Engineering a nanobody against a Streptomyces RelE/ParE family toxin

The target was a RelE/ParE family toxin from a type II toxin-antitoxin system of Streptomyces.

Target sequence: MRRCRVVYDPVAEKAHDAMPPRIRRRFDEVLAGTLATDPYGHGSSPVGGERDRRDATVDDVIIRYYVSGSVSTVTVVRVIRAEL

Starting nanobody (VHH), numbered sequentially along the chain: QVQLQESGGGLVQAGGSLRLSCAASGTILKTNVTGWYRQAPGKEREFVATITTEGTLEYADSVKGRFTISRDNAKNTVYLQMNSLKPEDTAVYYCAVILLRRRRTLDVEDYWGQGTQVTVSS

In silico complex, binder last:
Amino acid sequence: MRRCRVVYDPVAEKAHDAMPPRIRRRFDEVLAGTLATDPYGHGSSPVGGERDRRDATVDDVIIRYYVSGSVSTVTVVRVIRAEL
Amino acid sequence: QVQLQESGGGLVQAGGSLRLSCAASGTILKTNVTGWYRQAPGKEREFVATITTEGTLEYADSVKGRFTISRDNAKNTVYLQMNSLKPEDTAVYYCAVILLRRRRTLDVEDYWGQGTQVTVSS
């Protein structure tokens, strides 16, 4: 699997920017090492029967994203931080 | 320039163990994400394990409980301890270092080792 570039739509970007900096850095590192190298793996699940519309948990953060295989791009459309 | 040297591959019986090593130049491993990936003949390269700069560990479901990634920052080396090996683990194992840059996109550069063959016989 070729490495995917990760981009954020405006809603997801706002949520990503709002993460505390240490948590965001760790999230970015986990995402880059796992999901970005294998966007259909690592516990990822299709949403609504659509192969390229997926949910995954990355470093205890739930994301919804699209995979655009022809341009090797993951587009994050929702970021939900799980806090206790 | 990032240089990665993998070692520790070989032929082993099913149920056996191997320890892979990835030595890198400089301080690259403690300041970047490092991971192990593998590719079996006729298959796509798959994620195996990663360790982040702060020590967060991630594993593929297929190796959880059997494989352990660790890092020795003094030696600038990352290890993959592989226990309870199965024929399905047969692959070329690659070490990779992933450099992240702060951008609107997650902009990454990665550097890959040459790979080390692991063969698990039944």
């Amino acid at each position: 699997m070729r490495r995917c570039r990760v981009v954020y739509d405006p809603v997801a970007e706002k949520a990503h920017d709002a993460m505390p900096p240490r948590i965001r850095r760790r999230f970015d590192e986990v995402l880059a090492g796992t999901l970005a190298t294998d966007p259909y793996g690592h516990g990822s699940s299709p949403v609504g029967g659509e192969r390229d519309r997926r949910d995954a948990t990355v470093d205890d953060v739930i994301i919804r994203y699209y995979v655009s295989g022809s341009v090797s791009t993951v587009t994050v459309v929702r970021v939900i931080r799980a806090e206790l | 320039q990032v240089q990665l040297q993998e070692s520790g591959g070989g032929l082993v019986q099913a149920g056996g163990s191997l320890r892979l090593s990835c030595a890198a130049s400089g301080t690259i491993l403690k300041t970047n994400v490092t991971g192990w990936y593998r590719q079996a003949p006729g298959k796509e390269r798959e994620f195996v394990a990663t360790i982040t700069t702060e020590g967060t560990l991630e594993y593929a479901d297929s190796v959880k409980g059997r494989f352990t990634i660790s890092r020795d920052n003094a030696k600038n080396t990352v290890y993959l301890q592989m226990n309870s090996l199965k024929p399905e683990d047969t692959a070329v194992y690659y070490c990779a270092v992933i450099l992240l840059r702060r951008r609107r996109t997650l902009d990454v550069e990665d550097y890959w080792g040459q790979g080390t063959q692991v063969t698990v016989s039944s």

All structures and binding effects given here were computed, and only experiments could confirm them.

1. With I98A, predicted binding fell far below that of the starting design, which served as the first parent. I98, in the nanobody's CDR3, had rested against target R3 on a strand and A32 on a helix. The mutant could not be placed reliably on the target, so its contacts were unknown. Alanine keeps only one of isoleucine's four side-chain carbons and probably left a gap between strand and helix. The parent was kept.

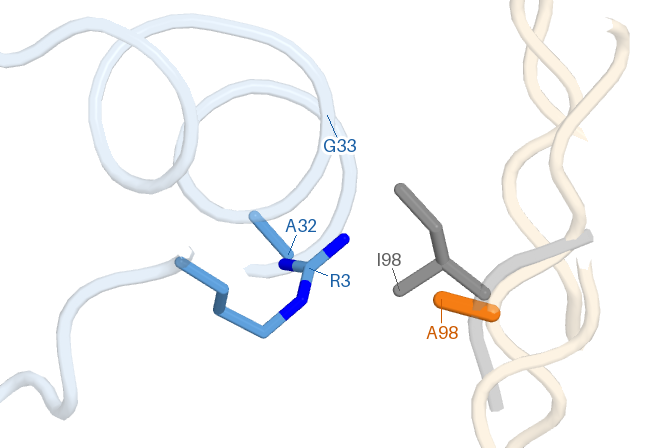
I98A laid onto the parent's pose, with the old side chain in gray, the new one in orange and target R3, A32 and G33 in blue. In every panel, a dashed line is a polar contact in that particular model; the discussion ignores those that don't recur across predictions.

2. When R102S was introduced into the parent, modelled binding declined. R102 in CDR3 had only grazed R25 on the target's helix, and the serine mutant gave no dependable model of the complex. So faint a contact between like charges did not explain the loss, although a short side chain may simply have had less reach toward the target. Arginine was retained.

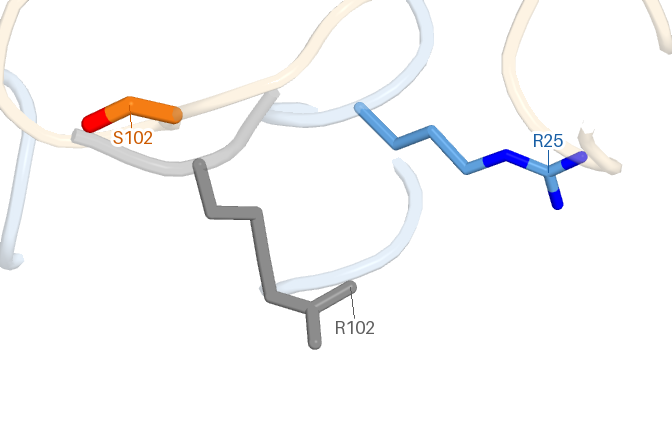
R102S beside target R25.

3. The affinity of the I98V mutant was estimated to be far lower than the parent's. Valine is hydrophobic and branched like isoleucine, and just one carbon smaller, yet no convincing bound arrangement emerged. Together with the alanine result, this suggested that the packing against target R3 and A32 depended on the full length of isoleucine. The mutation was discarded.

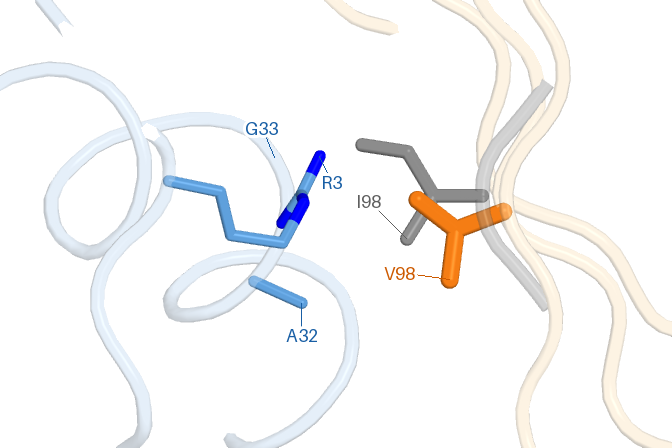
I98V superimposed on the parent's pose, with target R3, A32 and G33.

4. With R104S, computed binding went down. R104 in CDR3 had lain at the edge of the interface, just brushing target Y8 and E13, and the mutant's position on the target was uncertain. Opposite charges attract without close packing, so serine may have removed a useful attraction to E13. R104 stayed in the design.

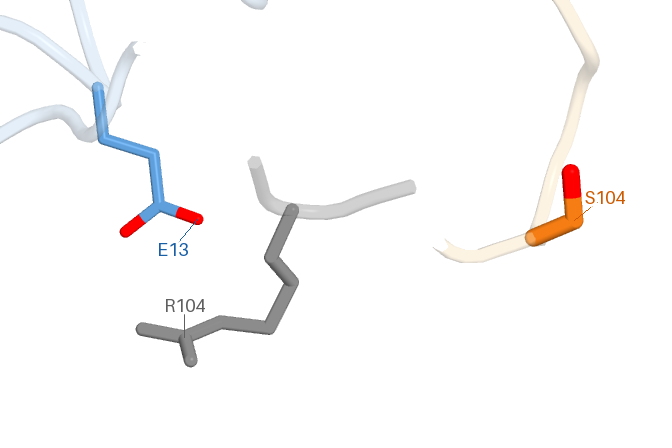
R104S near target E13.

5. Introducing L100Y into the parent caused a steep decline in predicted binding. L100 in CDR3 had lain against D28 and E29 on the target's helix, whereas no trustworthy contacts could be assigned to the tyrosine. Even acidic residues offer nonpolar carbon atoms for a leucine to cover, and the longer, rigid ring probably did not fit the same space. Leucine was kept.

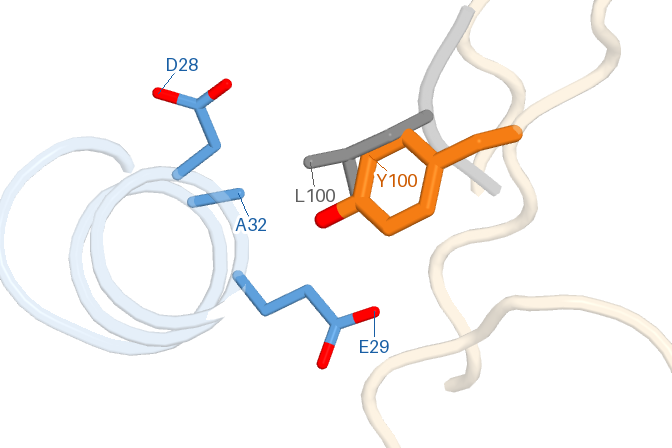
L100Y laid onto the parent's pose, with target D28, E29 and A32.

6. The I98W mutant was estimated to have much lower affinity than the parent. It put a broad indole ring where isoleucine had met target R3 and A32, and its binding mode was left unresolved. Since both smaller and larger hydrophobic side chains had now fared poorly, the site appeared to select for shape as well as hydrophobicity. I98 remained.

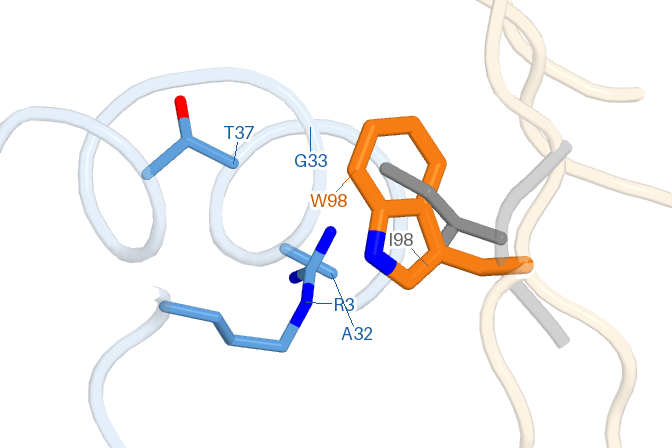
I98W overlaid on the parent's pose, with target R3, A32, G33 and T37.

7. With L106F, modelled binding weakened. L106 in CDR3 had formed a backbone-to-backbone hydrogen bond with V6 on the target's strand, while its side chain nestled among V6 and the helix residues D28, L31 and A32. The mutant yielded no reliable complex. A plausible inference was that phenylalanine crowded this recess, perhaps disturbing the backbone pairing too. The parent was unchanged.

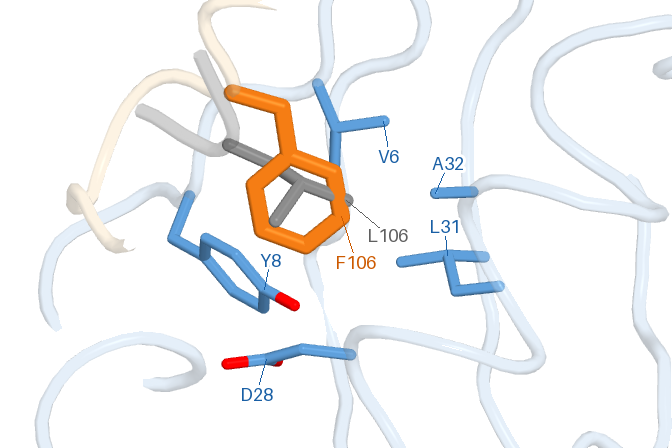
L106F among target V6, Y8, D28, L31 and A32.

8. When E54Y was made in the parent, predicted binding declined. E54 in CDR2 had leaned on target R22, but the tyrosine's position could not be established. This part of the target's helix also carries R25 and R26, so exchanging a carboxylate for a neutral ring probably sacrificed attraction to a positive patch. Glutamate was retained.

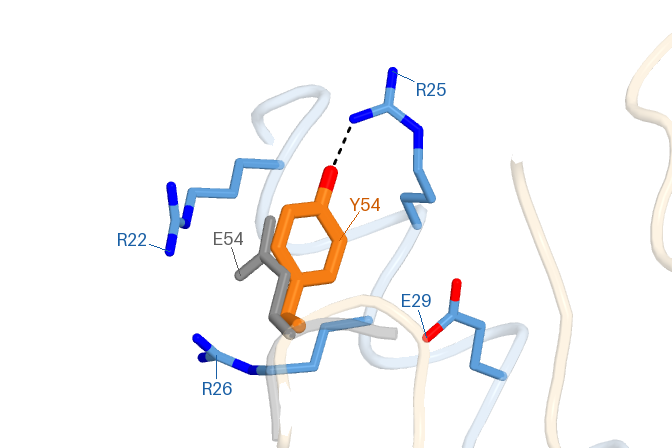
E54Y with target R22, R25, R26 and E29.

9. The estimated affinity of the T50D mutant was far below the parent's. T50 in CDR2 had sat against G33 of the target's helix, and no well-defined complex was obtained with aspartate. Glycine lets a partner come very close to the helix backbone, where a carboxylate would probably lose its surrounding water without gaining a compensating charge. The mutation was dropped.

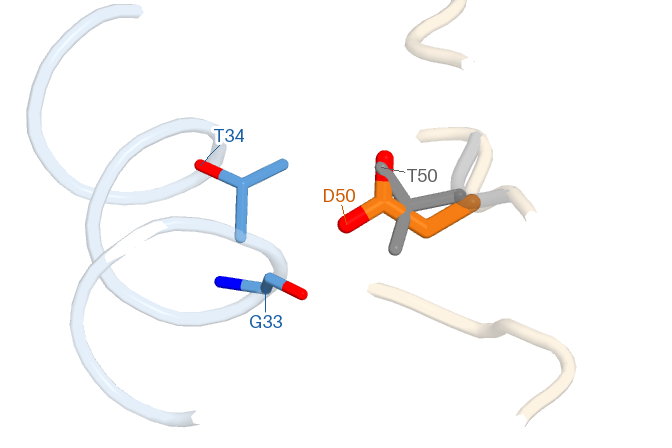
T50D laid onto the parent's pose, with target G33 and T34.

10. With R104E, computed binding dropped sharply. The parent's arginine had made only glancing contact with target Y8 and E13, and the mutant could not be positioned with any certainty. Removing the positive charge with serine had been costly, and reversing it cost more. That order was consistent with attraction to target E13 turning into repulsion. The starting design remained the parent.

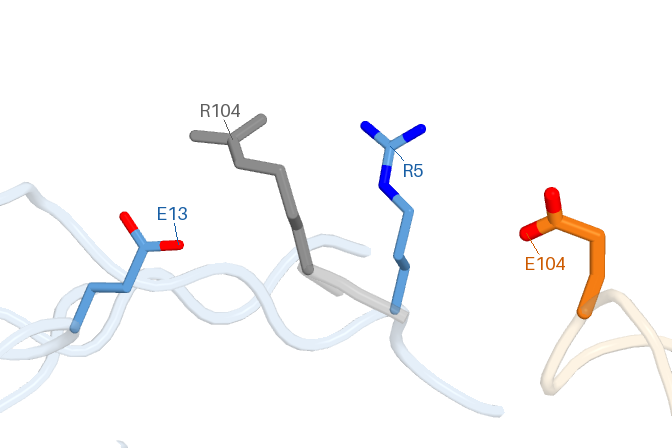
R104E superimposed on the parent's pose, with target R5 and E13.

11. When D110P was introduced, predicted binding improved greatly. D110 in CDR3 had formed a salt bridge with target R3, whereas proline lay against the neighboring strand residue R2. Elsewhere, nanobody F47 gained a backbone hydrogen bond to target D38, R102 a salt bridge to target D28, and T105 packing against target R5. Nanobody E54 lost its contact with target R22, and E58 lost both its packing against target T34 and its hydrogen bond to target H42. The gain may therefore have come from a resettling of the interface that outweighed the original salt bridge. This mutant became the parent.

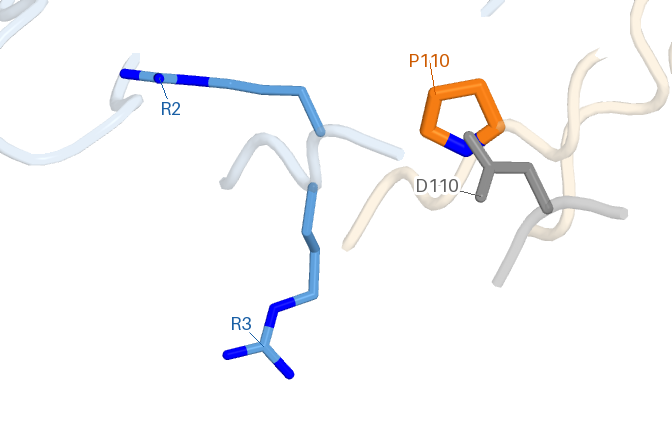
D110P beside target R2 and R3.

12. The V33K mutant's affinity was estimated to be far lower than that of the new parent. V33 in CDR1 had packed against E29 on the target's helix, and the lysine mutant had no credible bound structure. Although lysine can pair with glutamate, it was probably too long for this spot and may have disrupted the hydrogen bonding between nanobody T53 and target E29. Valine was kept.

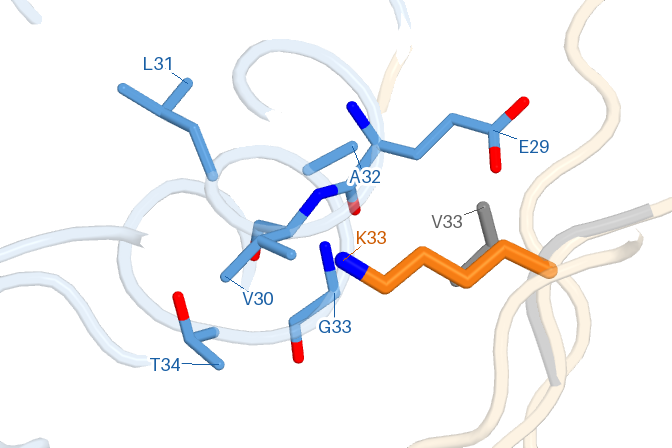
V33K laid onto the parent's pose, with target E29 through T34.

13. With D107E, modelled binding stayed about the same. D107 in CDR3 had lightly touched C4 and R5 on the target's strand, and glutamate did likewise while also skimming R3. The negative charge was preserved beside these target arginines, and the extra length seemed to matter little at so loosely packed a position. The parent kept its aspartate.

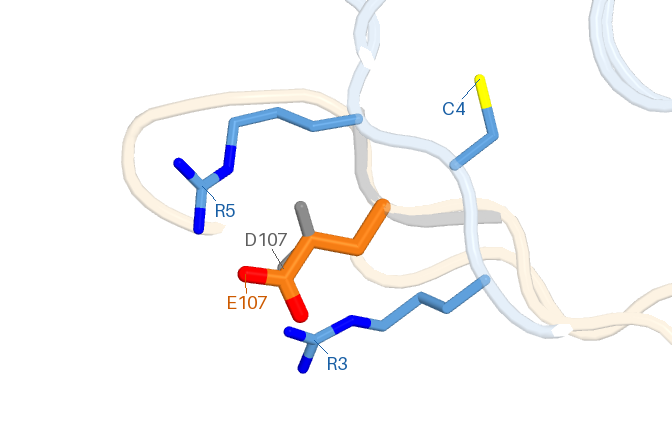
D107E alongside target R3, C4 and R5.

14. Introducing R102Y into the parent improved predicted binding. Arginine had formed a salt bridge with target D28, whereas tyrosine both hydrogen-bonded to that residue and packed against it. Nanobody W112 also gained contact with target M1. Tyrosine may have suited the site because it combines a polar tip with reach and a broad packing surface, the latter two lacking in the serine tried earlier. R102Y was carried forward with D110P.

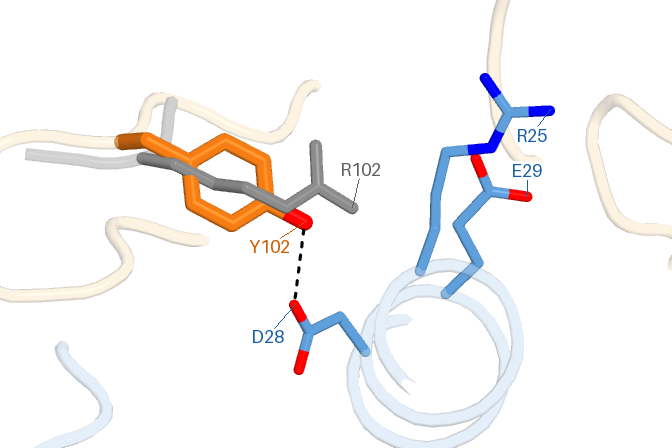
R102Y with target R25, D28 and E29.

15. The affinity of the V108F mutant was estimated to be lower than the parent's. V108 in CDR3 had paired its backbone with target C4 and packed against C4, A32 and A36. Phenylalanine preserved these contacts and also reached target V6 and L31. Nanobody F47 gained contact with target G33 and D107 a salt bridge to target R5, while nanobody T105 lost contact with target V7. The added contacts did not account for the decline, though the ring may have been wedged between strand and helix at the cost of strain. Valine was retained.

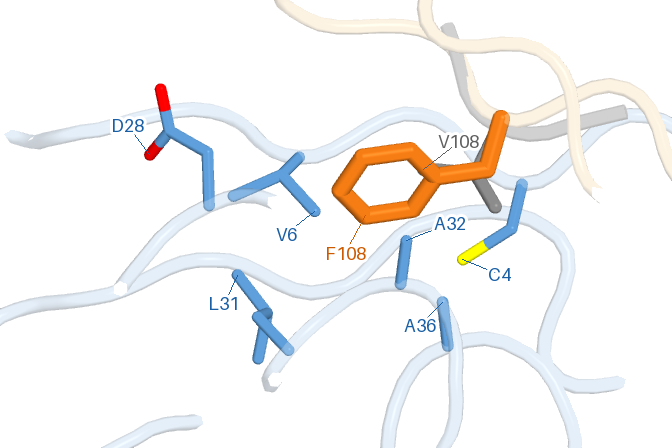
V108F among target C4, V6, D28, L31, A32 and A36.

16. With D107R, computed binding fell steeply. The parent's aspartate had made only marginal contact with target C4 and R5, and the arginine mutant could not be reliably placed. Glutamate had been tolerated here, which pointed to charge as the likely cause: a positive side chain would be repelled by R3 and R5 on the target's strand. D107 was kept.

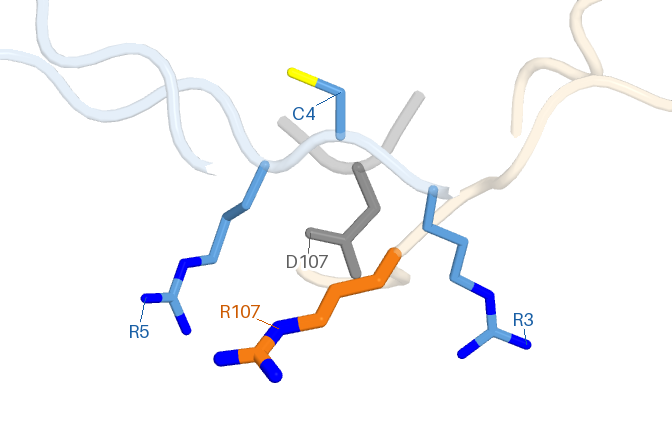
D107R overlaid on the parent's pose, with target R3, C4 and R5.

17. When Y102I was introduced, predicted binding declined greatly. Tyrosine's hydrogen bond and packing with target D28 gave way to a faint touch, and nanobody W112 lost its contact with target M1. Isoleucine is shorter and has no side-chain hydrogen-bond donor. Taken with serine and arginine, it suggested that this position benefited from a donor long enough to reach D28. Tyrosine stayed.

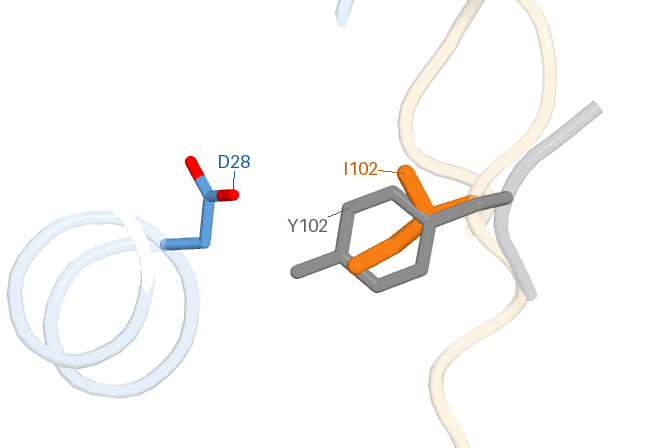
Y102I beside target D28.

18. The P110I mutant's affinity was estimated to be higher than the parent's. Proline had packed against target R2, and isoleucine kept that contact, reached target T37 and formed a backbone-to-backbone hydrogen bond with R2. Contact with target M1 passed from nanobody W112 to Y111. Unlike proline, isoleucine has a backbone NH, and it favors strand geometry more than either proline or the original aspartate. It probably extended the pairing of CDR3 with the target's strand, and the mutation was accepted.

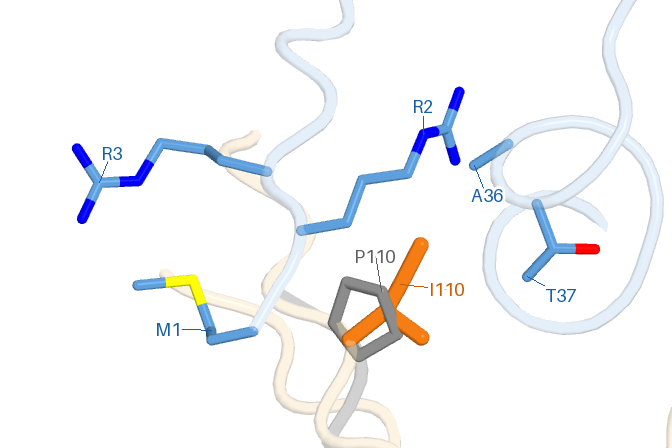
P110I with target M1, R2, R3, A36 and T37.

The best design overall differed from the start by R102Y and D110I, the latter reached by way of proline. It was predicted to bind far better than the starting nanobody, and its interface was modelled with confidence.

Final sequence: QVQLQESGGGLVQAGGSLRLSCAASGTILKTNVTGWYRQAPGKEREFVATITTEGTLEYADSVKGRFTISRDNAKNTVYLQMNSLKPEDTAVYYCAVILLRYRRTLDVEIYWGQGTQVTVSS

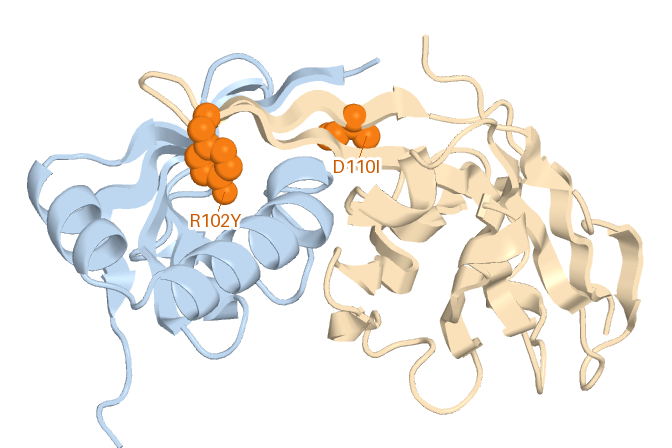
The final complex, with the target in pale blue, the nanobody in pale orange and the changed side chains, Y102 and I110, as orange spheres.

The predictions favored a binder that paired its backbone with the target's N-terminal strand while covering the adjacent helix. In the final model, nanobody L106, V108 and I110 hydrogen-bonded to the backbones of target V6, C4 and R2, respectively, and their aliphatic side chains reached toward the helix. I98 and L100 added closely fitted packing on that helix, and position 102 did best with tyrosine, which offered target D28 both a ring surface and a hydrogen bond. Outside CDR3, nanobody V33, T52 and T53 gathered around target E29, while framework Y37 and F47 covered the far end of the helix. Of these, only V33 was varied.

Around this core, the predictions favored complementary charge: an acidic residue at nanobody position 107 near target R5, glutamate at 54 near target R22 and R25, and arginine at 104, which began near target E13. The nanobody changes to avoid were removing or reversing those charges, introducing charge at V33 or T50, shortening I98, using serine or isoleucine at 102, and putting aromatic rings at 98, 100, 106 or 108, where fit appeared to matter more than bulk.